# Tuning a minibinder against a DUF3024 protein

The target is a DUF3024 domain-containing protein from Thiogranum longum.

Target sequence: MNVSNLALQRAKRQLESFCVERSCPGDTLTCLLENDSLLLANNEQALVRLQLDGARWRIFWRRDKGQWEPWPHLPVCDDMQQVIEQLDQAPLHVHWSG

Starting binder: MSPAEYELMARLSREARAIMEELHEVYVAREANPGDRELVARLDAERARLVPELYAKWAVLLVLEKKQRRDAREEAASGRGRRQ

Folding the sequences together gives this model.
């Protein structure tokens, strides 16, 4: 049994619940697991990347040119609940493309 | 949402994006100059100024996002009967 895989799966379920809460018809948030990362996407466009680094989470956001940059405020979190608290302060359906 | 609210959303999105670009420049400069303690201190102060400005605009955008979400759910609920 891979302990970090279990931790990633638990974190993914937490993020999925957040995504459901913030979604609506025609404007969905989804969560994808890629290796040691979770991706948060709006209508299949990746917005946020969450990288597990040891016991901590690093938050990156996607810039207009596809570059990943550390979240502008408190980009390192101790658990997924703290990550969700950071993401809950951002407009995830209103533009990145405005 | 009203036309005025769409215009506000568009304006705040542009203003937030401009702050995000300033934060990017601060980040790049800090990464390029980690040993320059005086410059790093000035860059950290600039970030401390910019982050609250960004979050103030994000707070209004979140209110507008929530309204859009409510409108979309109401529209979908009323439209399902007609489309099925």
């Amino acid at each position: 049994m891979n302990v970090s895989n279990l931790a990633l799966q638990r974190a993914k379920r937490q993020l999925e619940s957040f995504c459901v809460e913030r979604s609506c018809p025609g404007d969905t948030l989804t969560c994808l697991l890629e290796n040691d990362s979770l991706l948060l996407a709006n209508n299949e466009q990746a917005l946020v990347r969450l990288q597990l680094d040891g016991a901590r989470w690093r938050i990156f956001w996607r810039r207009d040119k596809g570059q990943w940059e550390p979240w502008p405020h408190l980009p390192v979190c101790d658990d997924m609940q703290q990550v969700i608290e950071q993401l809950d302060q951002a407009p995830l359906h209103v533009h990145w493309s405005g | 949402m009203s036309p005025a609210e769409y215009e506000l959303m568009a304006r705040l999105s542009r203003e937030a994006r401009a702050i995000m670009e300033e934060l990017h420049e601060v980040y790049v400069a800090r990464e390029a100059n980690p040993g320059d303690r005086e410059l790093v201190a000035r860059l950290d102060a600039e970030r401390a100024r910019l982050v609250p400005e960004l979050y103030a605009k994000w707070a209004v955008l979140l209110v507008l996002e929530k309204k859009q979400r409510r409108d979309a759910r109401e529209e979908a609920a009323s439209g399902r009967g007609r489309r099925q």

All structures and binding effects described here were computed, and only experiments could confirm them.

## The target's Arg22–Asp27 stretch

The first mutant of the binder was R17E/E65R/R69M/R73Q. Arg17 and Glu65 had formed salt bridges with target Asp64 and Arg22, respectively, while Arg69 and Arg73 lay along target residues 21–24. Predicted binding was weaker. The binder shifted and both bridges disappeared, a loss that Arg65's new pairing with target Asp27 apparently could not offset.

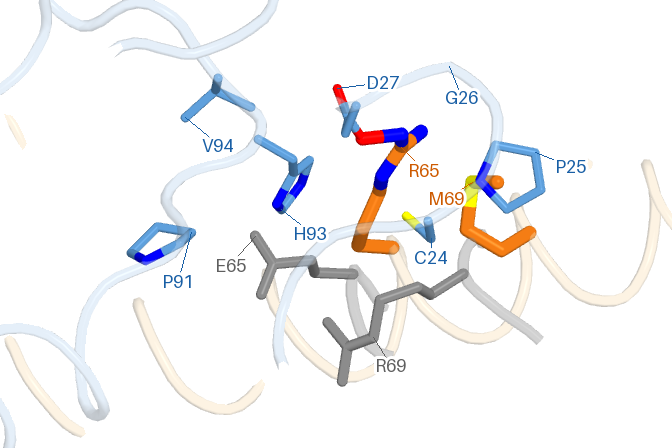
E65R and R69M near target Cys24, Asp27 and His93, with old side chains gray, new ones orange and target residues blue. In every panel, a dashed line is a polar contact in that particular model; the discussion ignores those that don't recur across predictions.

Y27H/R69Y/A72I/R73F again changed Arg69 and Arg73, along with Tyr27, which rested on target Glu69 and Pro70, and Ala72, which touched target Cys24. This was expected to reduce affinity. Tyr69 hydrogen-bonded to target Asp27, but Ile72 and Phe73 found no lasting partners and His27 kept only Pro70, so the losses probably outweighed the gain.

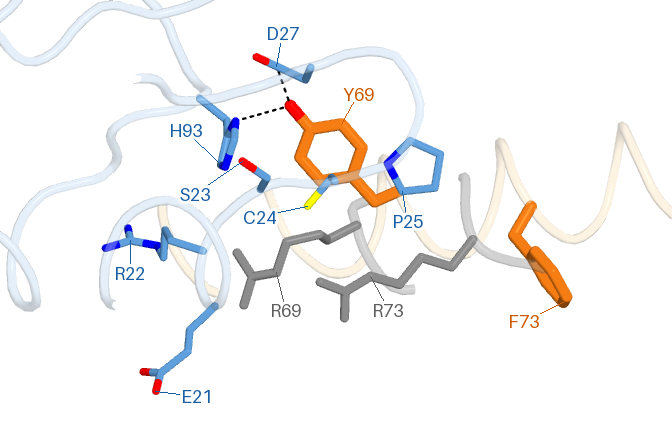
R69Y and R73F beside target Arg22, Cys24 and Asp27.

## Around target Trp71 and Pro91

In S13D/W58Y/L62I/R73Y, the outgoing Trp58 had nestled among target Trp61, Trp71, Ala90 and Pro91, with Leu62 against target residues 89–91. Ser13 had grazed target Val94 and His95, and Arg73 had bonded to the target backbone. Predicted binding was much weaker. No reliable complex emerged, so disrupted hydrophobic packing was only a possible cause.

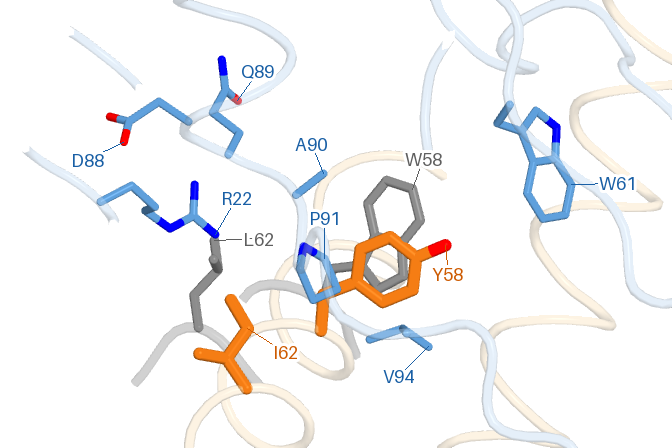
W58Y and L62I near target Trp61, Ala90 and Pro91.

Y55R/A72L replaced Ala72, beside target Cys24, and Tyr55, which hydrogen-bonded to target Trp71 and lay against His73 and Gln89. Predicted binding was probably weaker. Arg55 bonded to His73 and Gln89 instead, perhaps a poor substitute for an aromatic ring, and Leu72 only brushed the target.

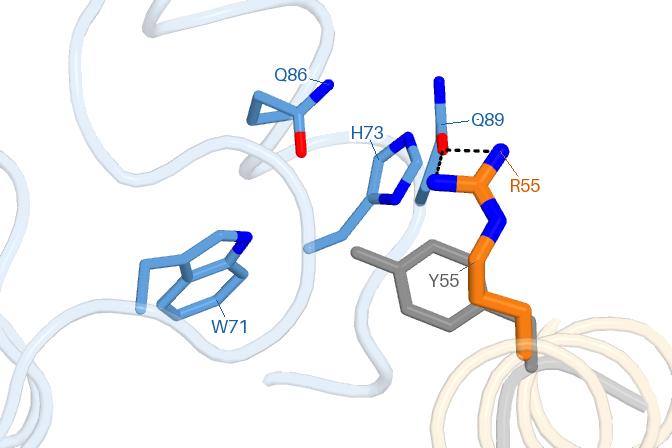
Y55R among target Trp71, His73 and Gln89.

R17G/M20E/W58S/R73T removed both arginines' polar contacts, Trp58's packing, and Met20's contacts with target Trp61 and Arg63. A large drop in affinity was predicted. The binder could not be placed with confidence, plausibly because two large hydrophobic side chains had gone at once.

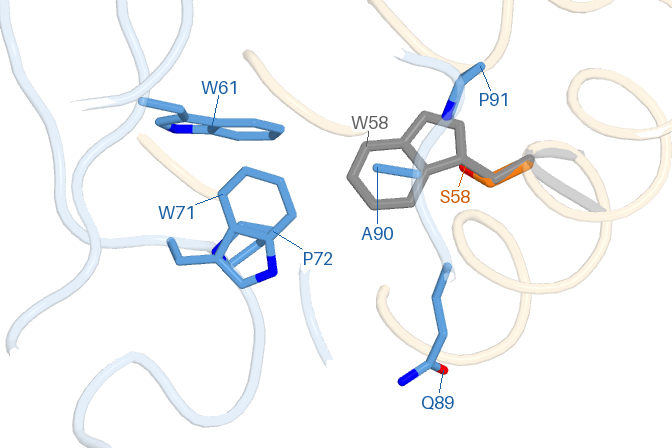
W58S, superimposed on the template's pose, near target Trp61, Trp71 and Pro91.

V51S/L62N put polar residues where Val51 had touched target His73 and Leu62 had covered target residues 89–91. The pair was expected to reduce affinity sharply. Ser51 hydrogen-bonded to His73, and Asn62 to target Arg22 and the Gln89 backbone. Polar groups must shed water to make such bonds, which may explain why they did not repay the lost packing.

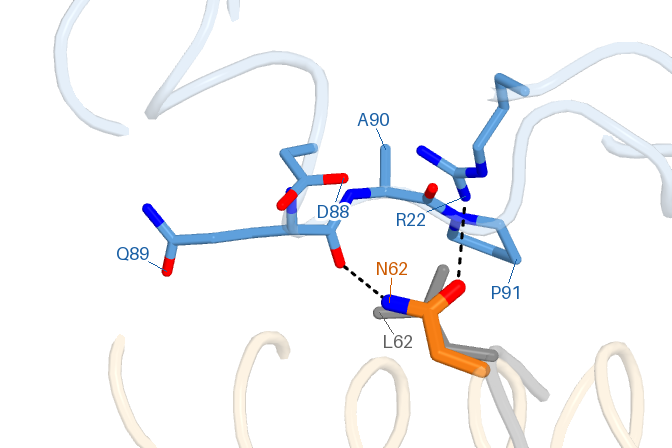
L62N beside target Arg22, Gln89 and Pro91.

L23F/Y55F enlarged Leu23, which had skimmed target Pro72, and removed the hydroxyl from Tyr55, the partner of target Trp71. Predicted binding was essentially unchanged. Phe23 settled against Pro72 and Phe55 still met target His73 and Gln89, suggesting that the hydrogen bond was dispensable, at least alongside Phe23.

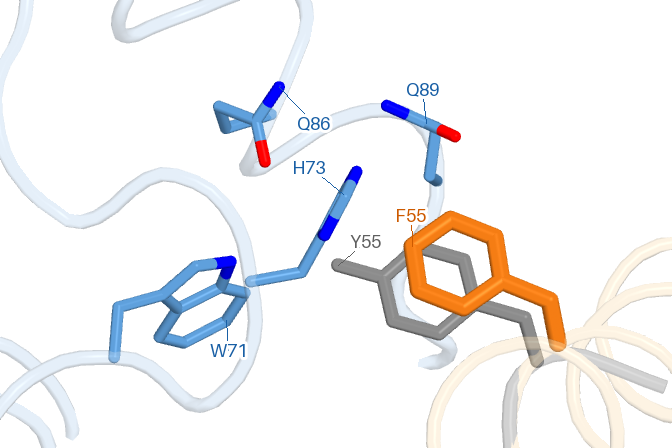
Y55F near target Trp71, His73 and Gln89.

R14Y/L54F/L62F/A72G changed Arg14, which had no steady partner, and Leu54, Leu62 and Ala72, which contacted target Pro72, Pro91 and Cys24, respectively. Predicted binding fell steeply. With no dependable pose to inspect, crowding by the phenylalanines and loosening of the helix by glycine remained conjectures.

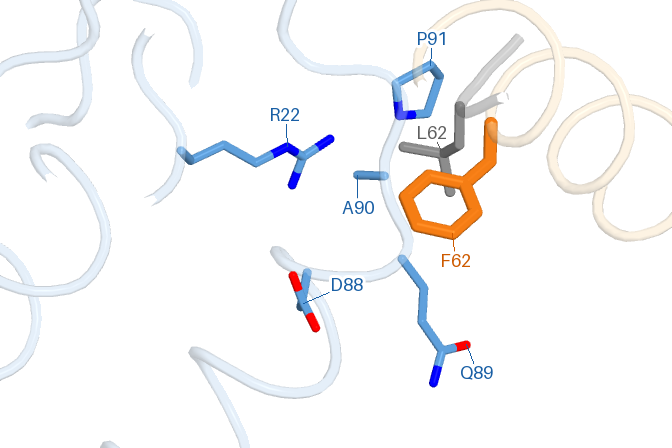
L62F near target Gln89, Ala90 and Pro91.

H24R/L54Y/R69Y/R73H altered His24, hydrogen-bonded to target Glu69, as well as Leu54 on target Pro72 and the two arginines along target residues 21–24. Here too, predicted binding was far weaker. No convincing complex formed. Both mutants with an aromatic residue at 54 had fared this way, though each carried other mutations.

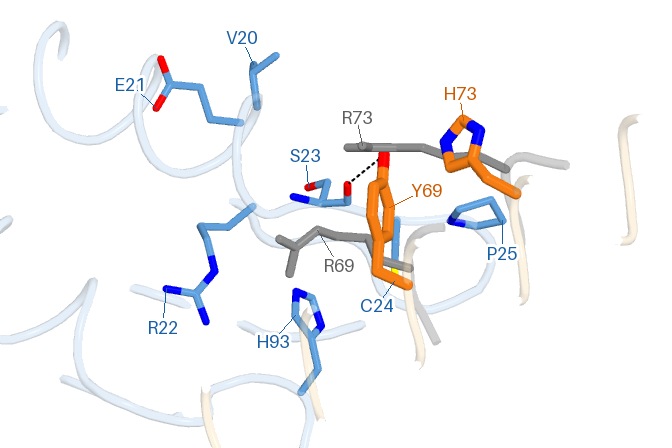
R69Y and R73H beside target Glu21, Arg22 and Cys24.

L61F/R73E enlarged Leu61, which touched target Pro91, and reversed the charge of Arg73, which bonded to the backbone of target Glu21 and Ser23. Expected affinity stayed about level. Phe61 additionally reached target Val94, possibly compensating as Glu73 disengaged and the salt bridges of binder Arg17 and Glu65 lapsed.

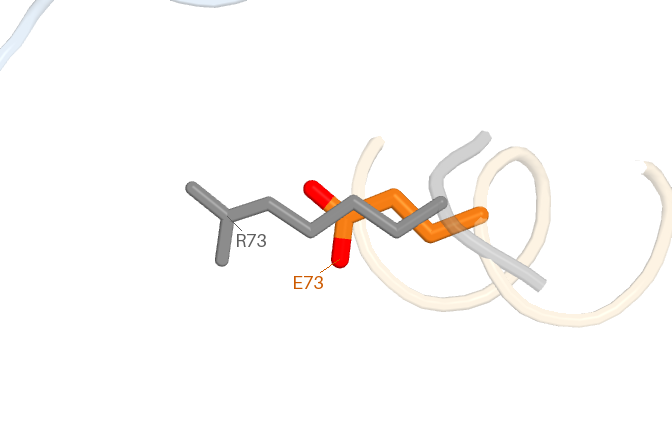
R73E, with the old binder superimposed on the new pose and no target residue near enough to draw.

## Target Asp64 and the C-terminal tail

R17F/A72E replaced Arg17, which linked target Asp64 and the Trp96 backbone, and Ala72 on target Cys24. This combination was expected to reduce affinity. Phe17 lay against target Trp61, Trp96 and Ser97, but Glu72 made little contact and binder Arg73 and Ala76 let go. Repulsion between Glu72 and target Asp27 may have contributed.

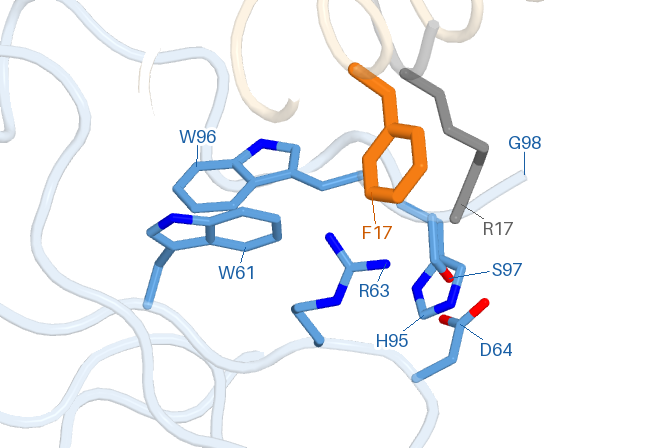
R17F among target Trp61, Asp64 and Trp96.

R17K/L62K placed lysines at Arg17, the partner of target Asp64, and Leu62, over target residues 89–91. Predicted binding weakened. Lys17 preserved the salt bridge, and Lys62 kept some packing while bonding to the target Asp88 backbone. A charge may have suited that nonpolar patch poorly, and binder Ala72 and Arg73 also lost their contacts.

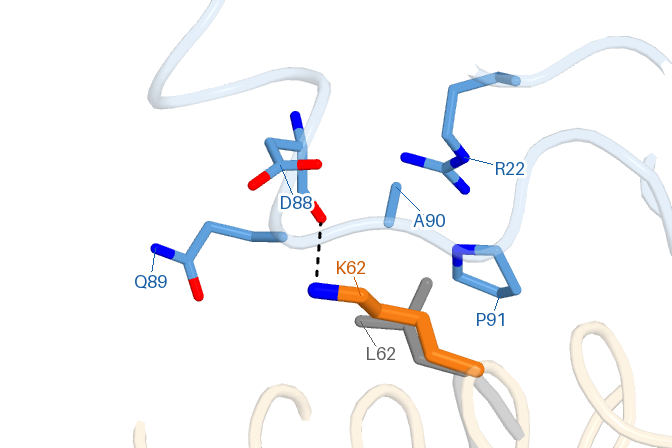
L62K near target Asp88, Ala90 and Pro91.

R17Q/A72K again changed the arginine paired with target Asp64 and the alanine on target Cys24. It was expected to enhance affinity, and it became the template. Gln17 merely grazed the target's tail, whereas Lys72 kept Cys24 and formed a salt bridge with target Asp27. That bridge was the likelier source of the gain, though neither mutation was tested alone.

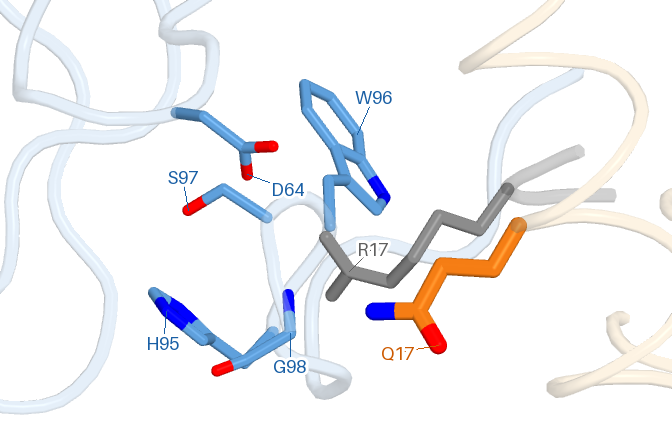
R17Q beside target Asp64, His95 and Trp96.

## Along both binder helices

L8R/Y27F/R47M/L62A changed Leu8, which lacked contacts, Tyr27 on target Glu69 and Pro70, Arg47 at the edge of target Pro72, and Leu62 on target Gln89 and Ala90. Predicted binding was much weaker than the new template's. Phe27 retained its packing, but Ala62 scarcely reached Gln89 and binder Lys72 left target Cys24. Shortening residue 62 was a plausible cause.

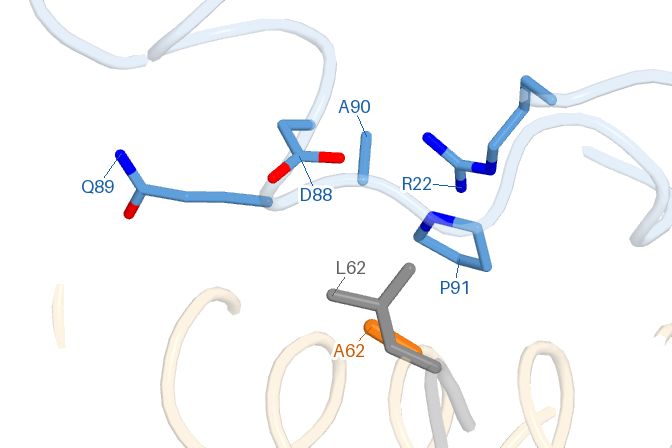
L62A near target Gln89, Ala90 and Pro91.

Q17Y/M20V/H24S/Y27E remade one face of the first helix. Gln17 had skimmed the target's tail, Met20 had met target Trp61, Arg63 and Trp96, and His24 and Tyr27 had contacted target Glu69. A large loss of affinity was predicted. Although Tyr17 bonded to target Asp64 and Ser24 to Glu69, Val20 no longer reached Trp96 and Glu27 touched nothing steadily. Thinner packing and repulsion from Glu69 could account for this.

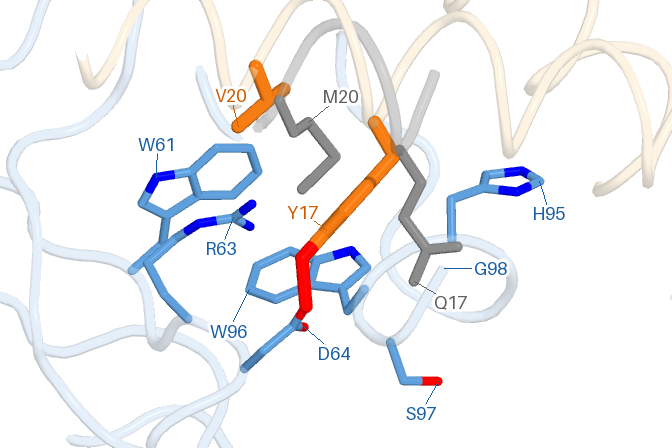
Q17Y and M20V near target Trp61, Arg63, Asp64 and Trp96.

S13N/V26P/P52V/Q68R changed four residues that had no steady target contact in the template. Predicted binding was stronger, and this mutant became the template. Asn13 packed against target Val94 and His95 and hydrogen-bonded to their backbone, while Arg68 formed a salt bridge with target Asp27. These additions probably helped. Pro26 and Val52 made no contacts, although they could have reshaped the helices.

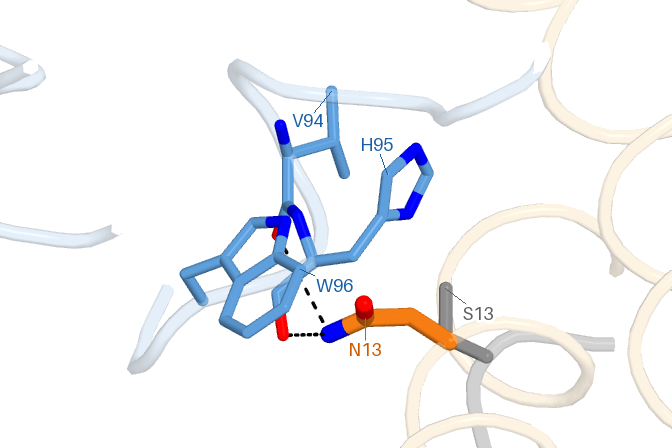
S13N beside target Val94, His95 and Trp96.

N13L/M20R/E65R/R73K replaced Asn13 on the target's tail, Met20 on target Trp61, Pro72 and Trp96, Glu65 at target Arg22, and the backbone-binding Arg73. It was expected to reduce affinity greatly. Arg20 paired with target Asp64 but sat near the like charge of target Arg63. Leu13, Arg65 and Lys73 lost their predecessors' hydrogen bonds, and both the Arg22 and Arg68–Asp27 bridges vanished, probably a cumulative cost.

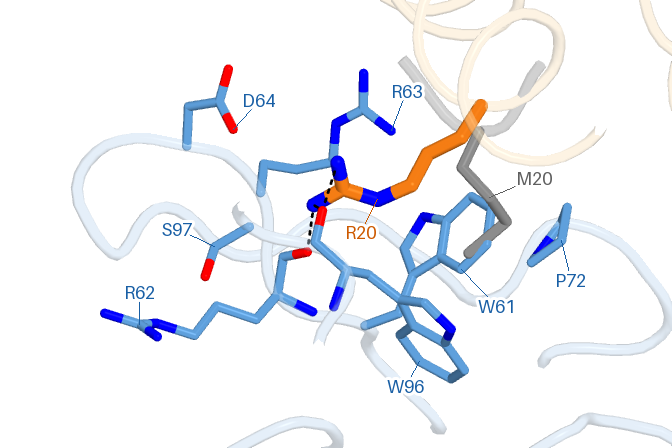
M20R among target Trp61, Arg63, Asp64 and Trp96.

N13G/Q17R/H24Y/R47I changed Asn13, bonded to the target's tail, His24, bonded to target Arg63 and Glu69, and the lightly touching Gln17 and Arg47. Predicted binding was weaker. Arg17 regained target Asp64, but Gly13 and Tyr24 made no hydrogen bonds, suggesting that those bonds mattered more than the restored bridge.

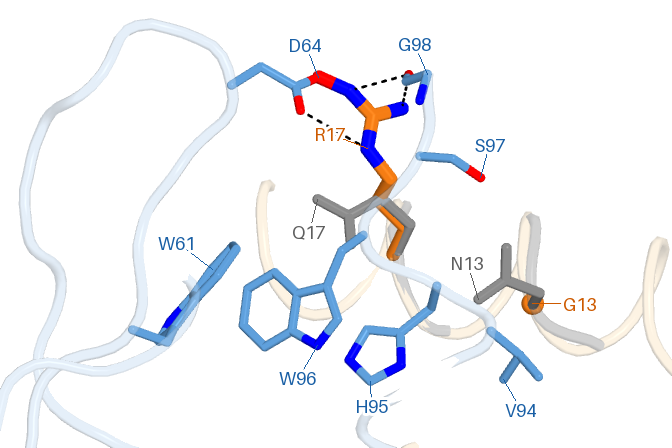
Q17R and N13G near target Asp64, Val94 and His95.

V51R/L54V/L62M/A76G replaced Val51 and Leu54 on target Pro72, Leu62 on target Gln89 and Ala90, and Ala76 on target Pro25. Expected affinity hardly moved, and the template stayed. Val54 and Gly76 lost contact, perhaps balanced by Arg51 bonding to the Pro72 backbone and Met62 reaching target Pro91.

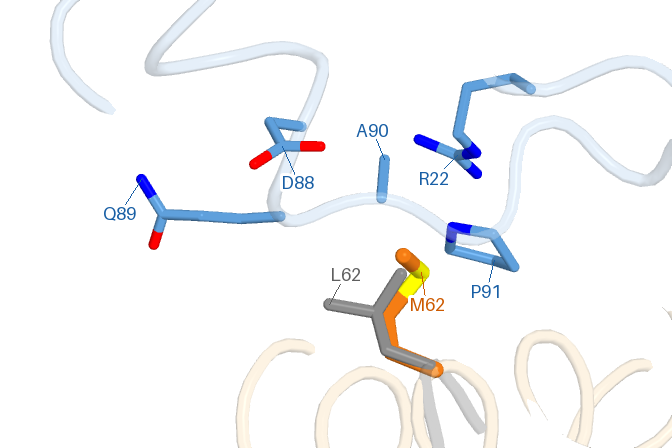
L62M beside target Gln89, Ala90 and Pro91.

## The interface as a whole

The best design carried S13N/R17Q/V26P/P52V/Q68R/A72K, with a confidently modelled interface and much stronger predicted binding than the starting binder.

Final binder: MSPAEYELMARLNREAQAIMEELHEPYVAREANPGDRELVARLDAERARLVVELYAKWAVLLVLEKKRRRDKREEAASGRGRRQ

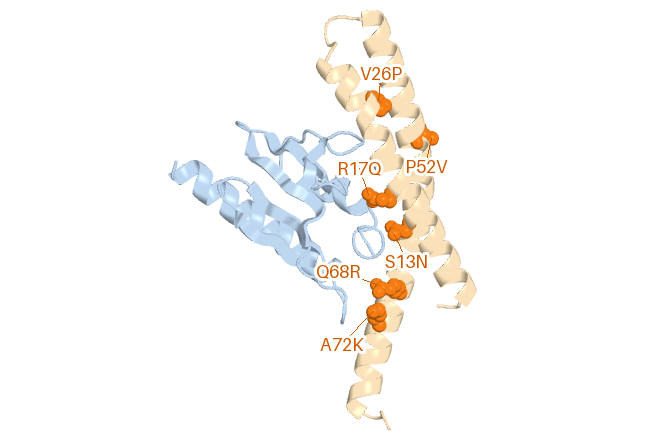
The final complex, with the target pale blue, the binder pale orange and side chains that differ from the start as orange spheres.

Because mutations came in groups, the preferences at single positions remained inferences. The predictions favored a hydrophobic center: binder Met20 against target Trp61, Pro72 and Trp96, Trp58 against target Trp71, Ala90 and Pro91, an aromatic ring at 55, and leucine or methionine at 62.

Around that center, they favored binder Asn13 on the backbone of the target's tail, His24 and Tyr27 at target Glu69, and Glu65 opposite target Arg22. Positive side chains at 68 and 72 suited the area around target Asp27, whereas the salt bridge from position 17 to target Asp64 appeared dispensable.

The changes to avoid, judging by these predictions, were replacing Met20 or Trp58, putting small, polar or aromatic residues at 62, placing aromatics at 54, reversing the charge at 65, and trading hydrophobic packing for extra hydrogen bonds.